Interviewer: The target is a YCII-related domain-containing protein from Gammaproteobacteria: MDYFAIVCFDVAESADGRAKAGEEHRQRLRDLEAEGRLLTAGPLPRTDAYGRITEGYQGSIIIAAFDSLESARQWAKVDPYNAEGVYMETAVYPYKKVF

The starting nanobody is: QVQLVESGGGLVQAGGSLRLSCAASGSTSNIETMGWYRQAPGKQRELVAAIMKNGSTKYADSVKGRFTISRGNAKNTVYLQMNSLSVEDTAVYYCAAIVELDSSSAYVIRYKRYWGQGTQVTVSS

The predicted pose of the binder on its target:
């Protein structure tokens, strides 16, 4: 397996969907962690016009091991956040852990 | 483009059951999620149930144990079985589909959500 970076971008009004699907979303990450496949994951805070961190999130980054780019893409597509319409776009790239 | 057609709405007594159907047509091969939303008068539209391409399901807490989403054998059809209905379930029910947009990039997934016209469910006490 190789690492992949999964970078997700929220719709403008994602807070309700994140609240409703958040536990199911985190359980998928715990499953990866239990398999030793999760390098890191976290939400991306929103910022104001001055670049200061504010309430809410504008995206997520997940770095985890998959057999292929296609398997990482398929895993990303079935995220419960998609049922709530949280993400508008997801970018999936191979990742090399150097540090 | 995806078109969604709901059917099965109507008037039902409290404690009764109703089954909604939604048929998707058009460019359906890229549908990743289908589901049901509802909107009661004066309230925001909320997710009721969804079924993803891999068969996994999600339900609103208010409908767990009473409602079941399923997929038919027919071309991108989903059903919502609604049991033990109460007046609080009165709403317009909308079918929704989340579609992966065509892209030349293997690295980017873009989503678009399509809506049906809605079907009225009215639960009388």

All structures and binding effects here come from computation, not experiment.

The first candidate is K58->Y in the binder's CDR2, numbering sequentially along each chain. The lysine hydrogen-bonds to the target's K20 backbone, forms a salt bridge with E24 and rests against E84. What happens?

Designer: It is predicted to bind much more tightly and becomes the working design. Tyrosine keeps the backbone bond, lies against target A21, E24, P80 and E84, and hydrogen-bonds to E84. The ring's broader contact probably outweighs the lost salt bridge.

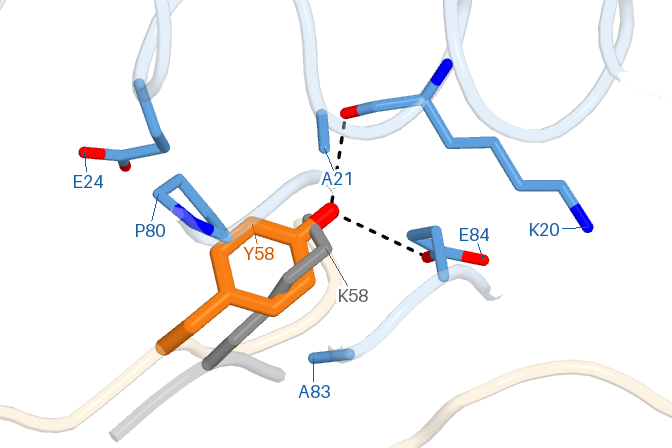
K58->Y is shown with the old side chain gray, the new one orange, and target residues including K20, E24, P80 and E84 blue. Throughout, dashed lines are the polar contacts of just the one model drawn; some don't hold up in repeat predictions, and the text doesn't count them.

Interviewer: Also in CDR2, N54 rests on target V78. What about N54->M?

Designer: That is computed to be strongly unfavorable, so asparagine stays. Methionine finds no lasting contact, and binder Y58 loses target P80. The longer chain may not fit here.

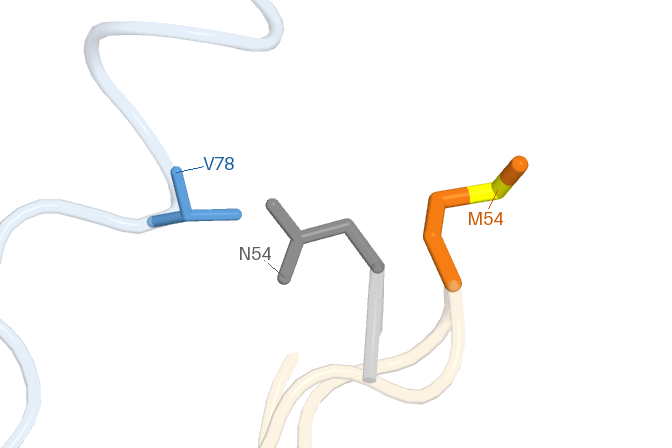
N54->M is shown beside target V78.

Interviewer: In CDR3, I109 lies against target R73 and K77 and pairs backbones with T90. How does I109->T fare?

Designer: It is predicted to bind far more weakly and is dropped. Threonine keeps the pairing and hydrogen-bonds to target R73, but the packing goes, as do salt bridges from binder E32 to target K77 and binder E100 to target R73. Isoleucine may hold those long basic side chains in position.

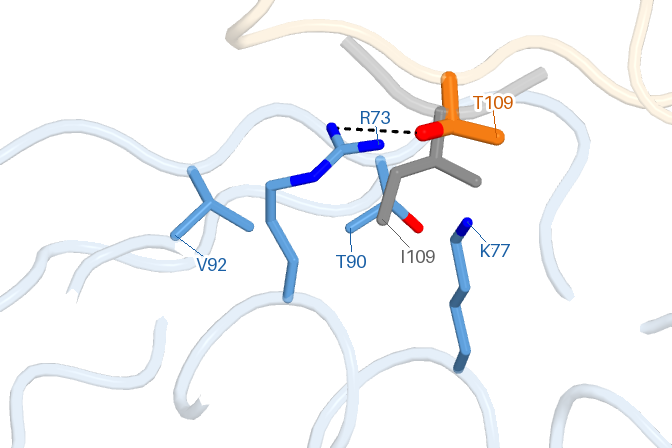
I109->T appears with target R73, K77 and T90.

Interviewer: Binder I98 grazes target N82 and A83, while binder E100 forms salt bridges with target R73 and K77. What does I98->H/E100->Q do?

Designer: The pair is computed to be very unfavorable and is set aside. Histidine bonds to the target's N82 backbone, while binder Y111 loses its packing on that residue. Glutamine manages only a hydrogen bond to target K77. Losing the charge plausibly hurts, though either swap could be responsible.

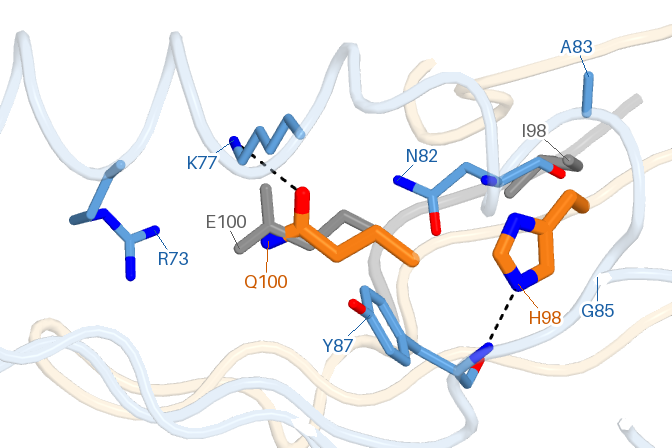
I98->H/E100->Q is shown with target R73, K77, N82 and A83.

Interviewer: Binder Y107 sits against target L69 and Y93, pairing backbones with V92. And Y107->S?

Designer: This candidate is predicted to bind more weakly, so tyrosine remains. Serine keeps the pairing, adds a bond to the target's V92 backbone and still touches Y93, but loses L69. It is probably too small to cover this hydrophobic patch.

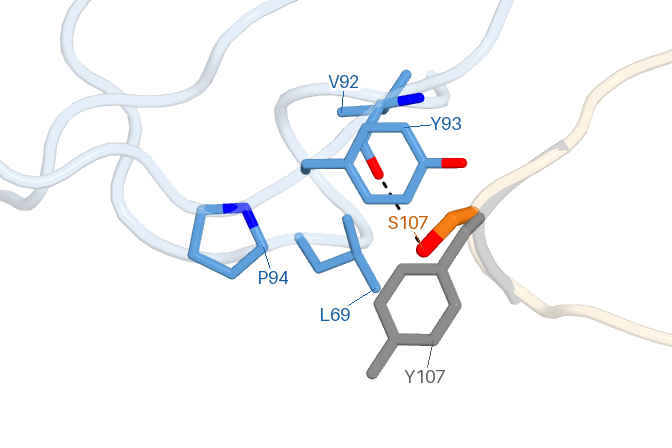
Y107->S appears with target L69, V92 and Y93.

Interviewer: E100->R/V108->K changes the binder's partner for target R73 and K77, plus a valine resting on target E89. What is the result?

Designer: It is computed to be highly unfavorable, and neither swap is kept. No reliable binding arrangement emerges, so the new contacts are unknown. Repulsion between arginine and the target's basic pair is one possibility.

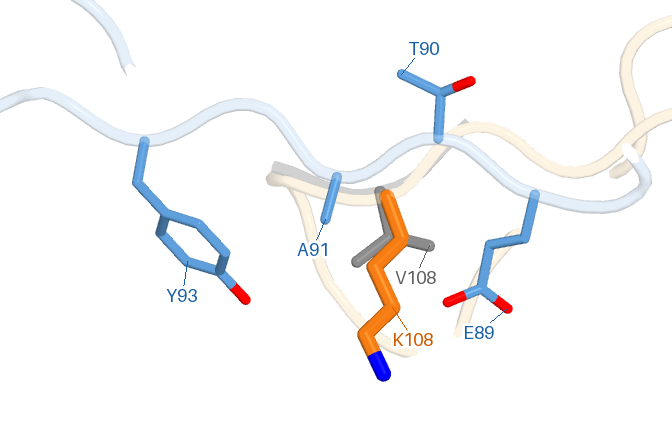
V108->K is shown with target E89, A91 and Y93.

Interviewer: Binder K53 has no stable contact, and the backbone of binder A106 hydrogen-bonds to target R73. What about K53->S/A106->P?

Designer: This one is predicted to bind more tightly, and both swaps join the working design. Serine brushes target V78, proline keeps the backbone bond, and binder Y107 gains packing on target V92. Proline may stiffen CDR3 in a useful shape, but its contribution cannot be separated from serine's.

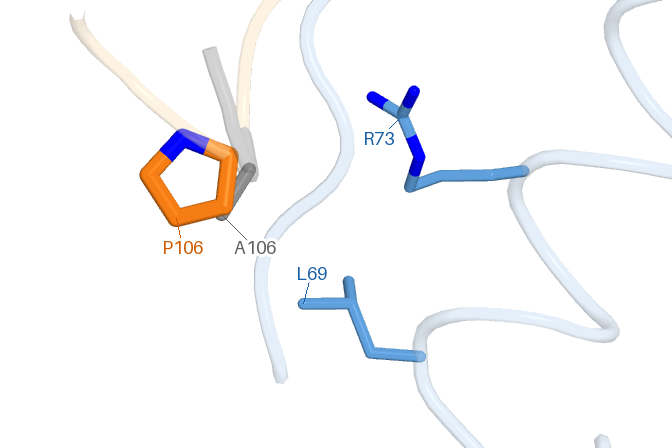
A106->P appears beside target L69 and R73.

Interviewer: Binder I109 still leans on target R73 and K77. How does I109->T behave in this background?

Designer: Again it is predicted to bind much more weakly, and isoleucine stays. Threonine trades the packing for a hydrogen bond to target R73. Binder R113 gains a bond to the target's E84 backbone, but binder Y58 loses target A21 and E84. The repeat suggests that position 109 needs hydrophobic bulk.

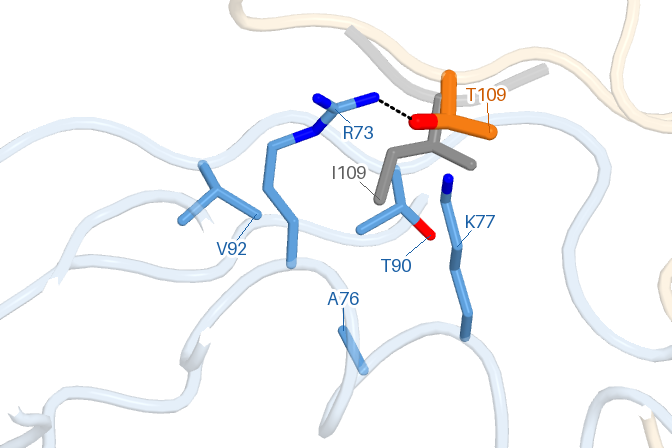
I109->T is shown with target R73, A76, K77 and T90.

Interviewer: Binder I98 skims target N82 and A83, and binder R110 makes a salt bridge with target E89. What comes of I98->D/R110->Y?

Designer: Together they are computed to be strongly unfavorable and are discarded. Aspartate only grazes target N82, which loses its hydrogen bond with binder Y111. The new tyrosine touches target E89 without pairing charges. Either the missing bridge or a poorly accommodated aspartate could explain it.

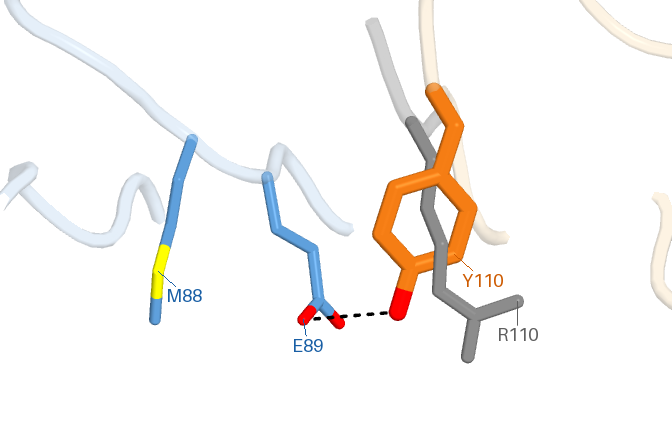
R110->Y appears with target M88 and E89.

Interviewer: Binder Y107 now covers target L69, V92 and Y93, and binder R113 bonds to the target's N82 backbone. And Y107->M/R113->M?

Designer: The candidate is predicted to bind far more weakly, leaving the working design unchanged. Binder M107 keeps the backbone pairing and touches target L69, Y93 and P94, while binder M113 has no steady partner. The cost may come from the lost ring, the lost hydrogen bond or both.

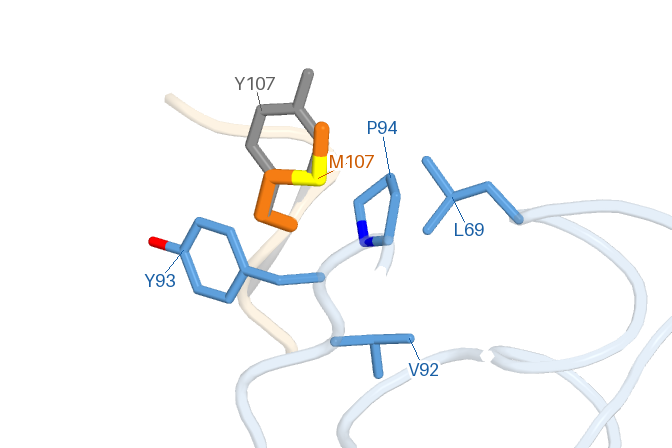
Y107->M is shown with target L69, V92, Y93 and P94.

Interviewer: N54->D/V108->I alters binder residues that rest on target V78 and E89, respectively. How does it do?

Designer: It is computed to be favorable and becomes the working design. Aspartate stays on target V78, while isoleucine reaches target A91 as well as E89. Fuller coverage of that strand may help, although neither swap earns the credit alone.

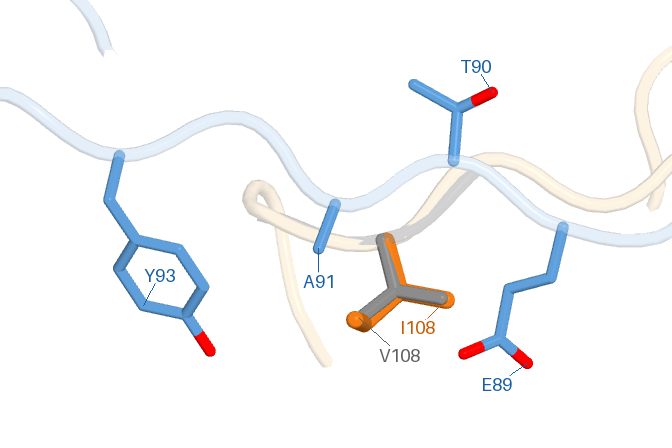
V108->I appears with target E89, T90 and A91.

Interviewer: E100->L/R110->K replaces the binder glutamate bridging target R73 and K77 and the arginine bridging target E89. What follows?

Designer: It is predicted to bind more weakly and is not kept. Leucine touches target K77 and lysine touches target E89, but neither forms a salt bridge, and binder E32 loses its own. Extra packing by binder Y111 on target Y87, M88 and E89 apparently cannot compensate.

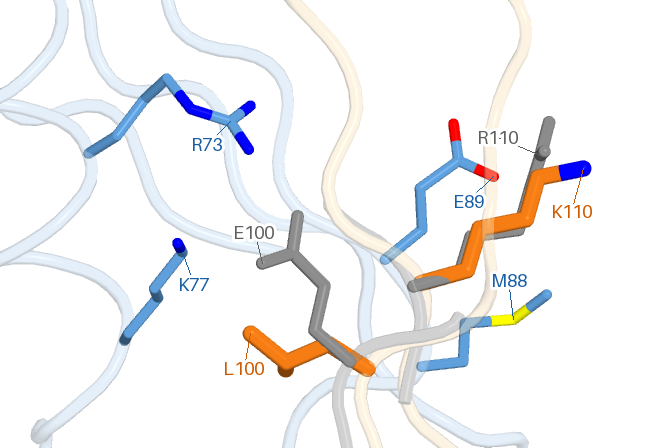
E100->L/R110->K is shown with target R73, K77 and E89.

Interviewer: With binder Y107 on target L69, V92 and Y93, and binder I108 on target E89 and A91, what does Y107->F/I108->E give?

Designer: That combination is computed to be unfavorable, so both old residues stay. Phenylalanine retains most contacts but stops packing against target V92. Binder E108 makes a backbone hydrogen bond to target R73, yet gives up the strand packing and sits near target E89. Repulsion between those acids is a likely contributor.

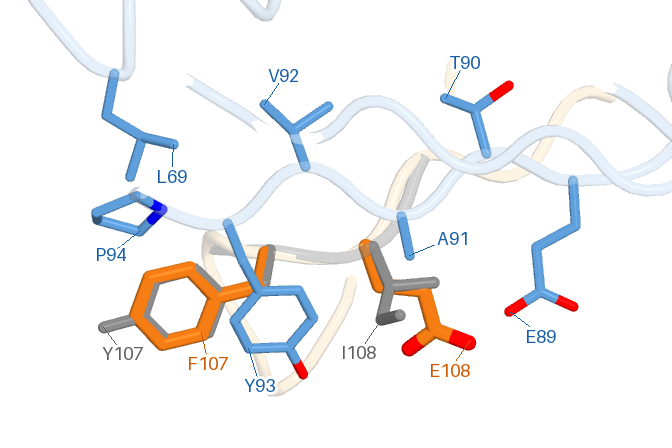
Y107->F/I108->E appears with target L69, E89, A91 and Y93.

Interviewer: In CDR1, E32 lies against target K77 and forms a salt bridge with it. What about E32->Y?

Designer: Predicted binding is about the same, and the working design keeps glutamate. Tyrosine rests on target K77 and hydrogen-bonds to it, while binder Y111 gains packing on target Y87, M88 and E89. These contacts may offset the lost bridge.

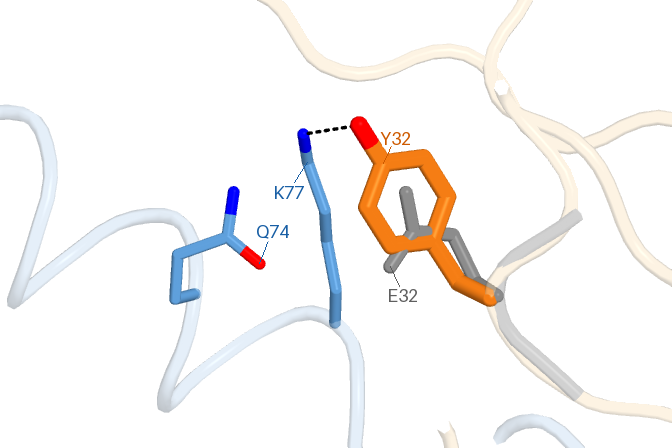
E32->Y is shown beside target Q74 and K77.

Interviewer: Binder D54 touches target V78, and binder Y107 spans target L69, V92 and Y93. How does D54->E/Y107->E fare?

Designer: It is predicted to bind much more weakly and is dropped. Binder E54 still touches target V78, while binder E107 keeps target V92 and Y93 but loses L69. A charge probably suits that hydrophobic patch poorly, and extra length at 54 may also cost something.

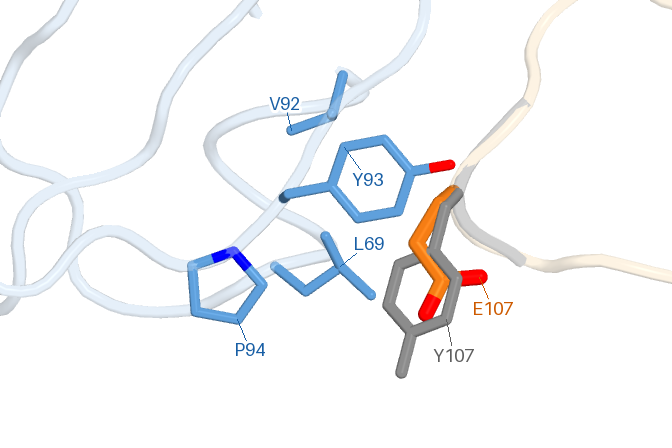
Y107->E appears with target L69, V92 and Y93.

Interviewer: And D54->L alone, at that same contact with target V78?

Designer: The swap is computed to be very unfavorable, so aspartate remains. Leucine leaves target V78 and merely brushes Q74. Taken with methionine, this suggests that the position prefers a short polar residue, despite its hydrophobic neighbor.

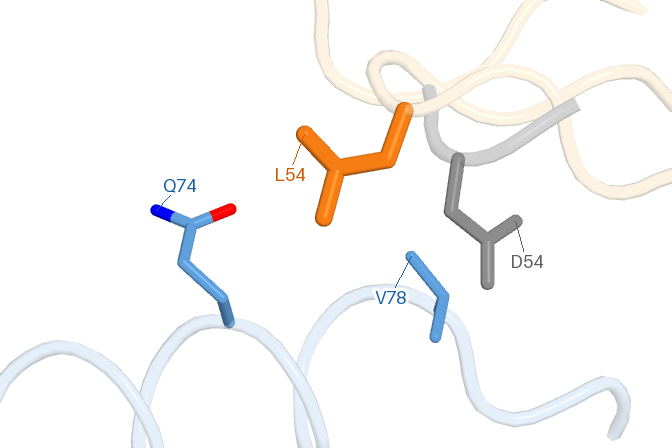
D54->L is shown with target Q74 and V78.

Interviewer: Binder T33 lightly touches target K77, and binder I108 covers target E89 and A91. What does T33->I/I108->V do?

Designer: It is computed to be roughly neutral and is not carried forward. Binder I33 settles against target N82 and A83, while valine gives up target A91. A gain and a loss might cancel, or both might matter little.

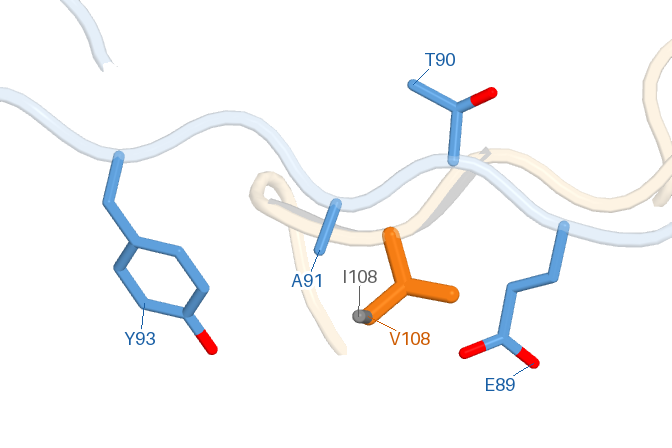
I108->V appears with target E89 and A91.

Interviewer: What about T33->L by itself, replacing that glancing contact with target K77?

Designer: Predicted binding is essentially unchanged, so threonine stays. Leucine rests on target A83, a contact that seems to bring no net benefit.

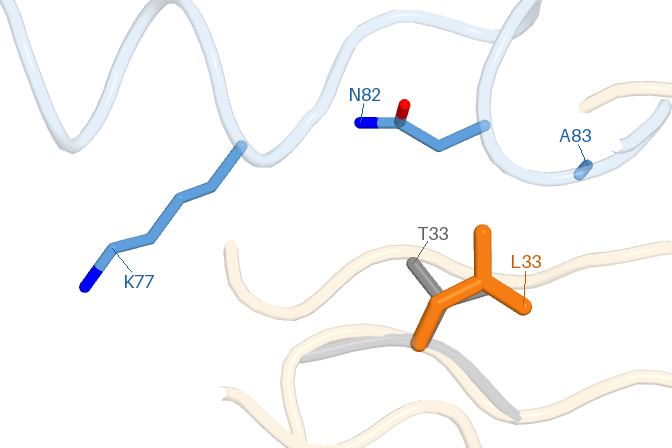
T33->L is shown with target K77, N82 and A83.

Interviewer: Which design ranks highest overall?

Designer: The working design with K53->S/N54->D/K58->Y/A106->P/V108->I, which is predicted to bind much more tightly than the start: QVQLVESGGGLVQAGGSLRLSCAASGSTSNIETMGWYRQAPGKQRELVAAIMSDGSTYYADSVKGRFTISRGNAKNTVYLQMNSLSVEDTAVYYCAAIVELDSSSPYIIRYKRYWGQGTQVTVSS

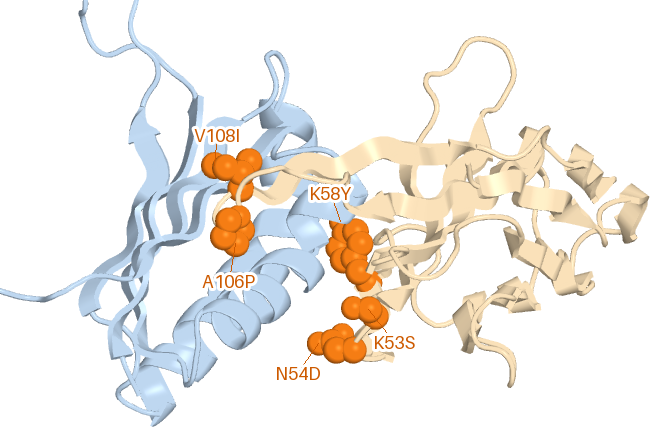
The whole complex is shown with the target pale blue, the binder pale orange and side chains that differ from the start as orange spheres.

Interviewer: What does this target want from a binder?

Designer: The predictions favor a CDR3 that pairs backbones with the target strand at T90 and V92. Along it, the binder does best with tyrosine at 107, a branched hydrophobic residue at 108, and isoleucine at 109 against target R73 and K77. They also favor complementary charges, with binder E100 facing that basic pair and binder R110 facing target E89, though this evidence comes from combined swaps.

In CDR2, they favor tyrosine at 58 across target A21, E24, P80 and E84, and a short polar residue at 54 beside target V78. Binder S53 and P106 are favored together, while binder positions 32 and 33 tolerate the alternatives tried. The predictions argue against methionine or leucine at 54, serine at 107 and threonine at 109, and, less certainly, against removing the CDR3 salt bridges or placing like charges face to face.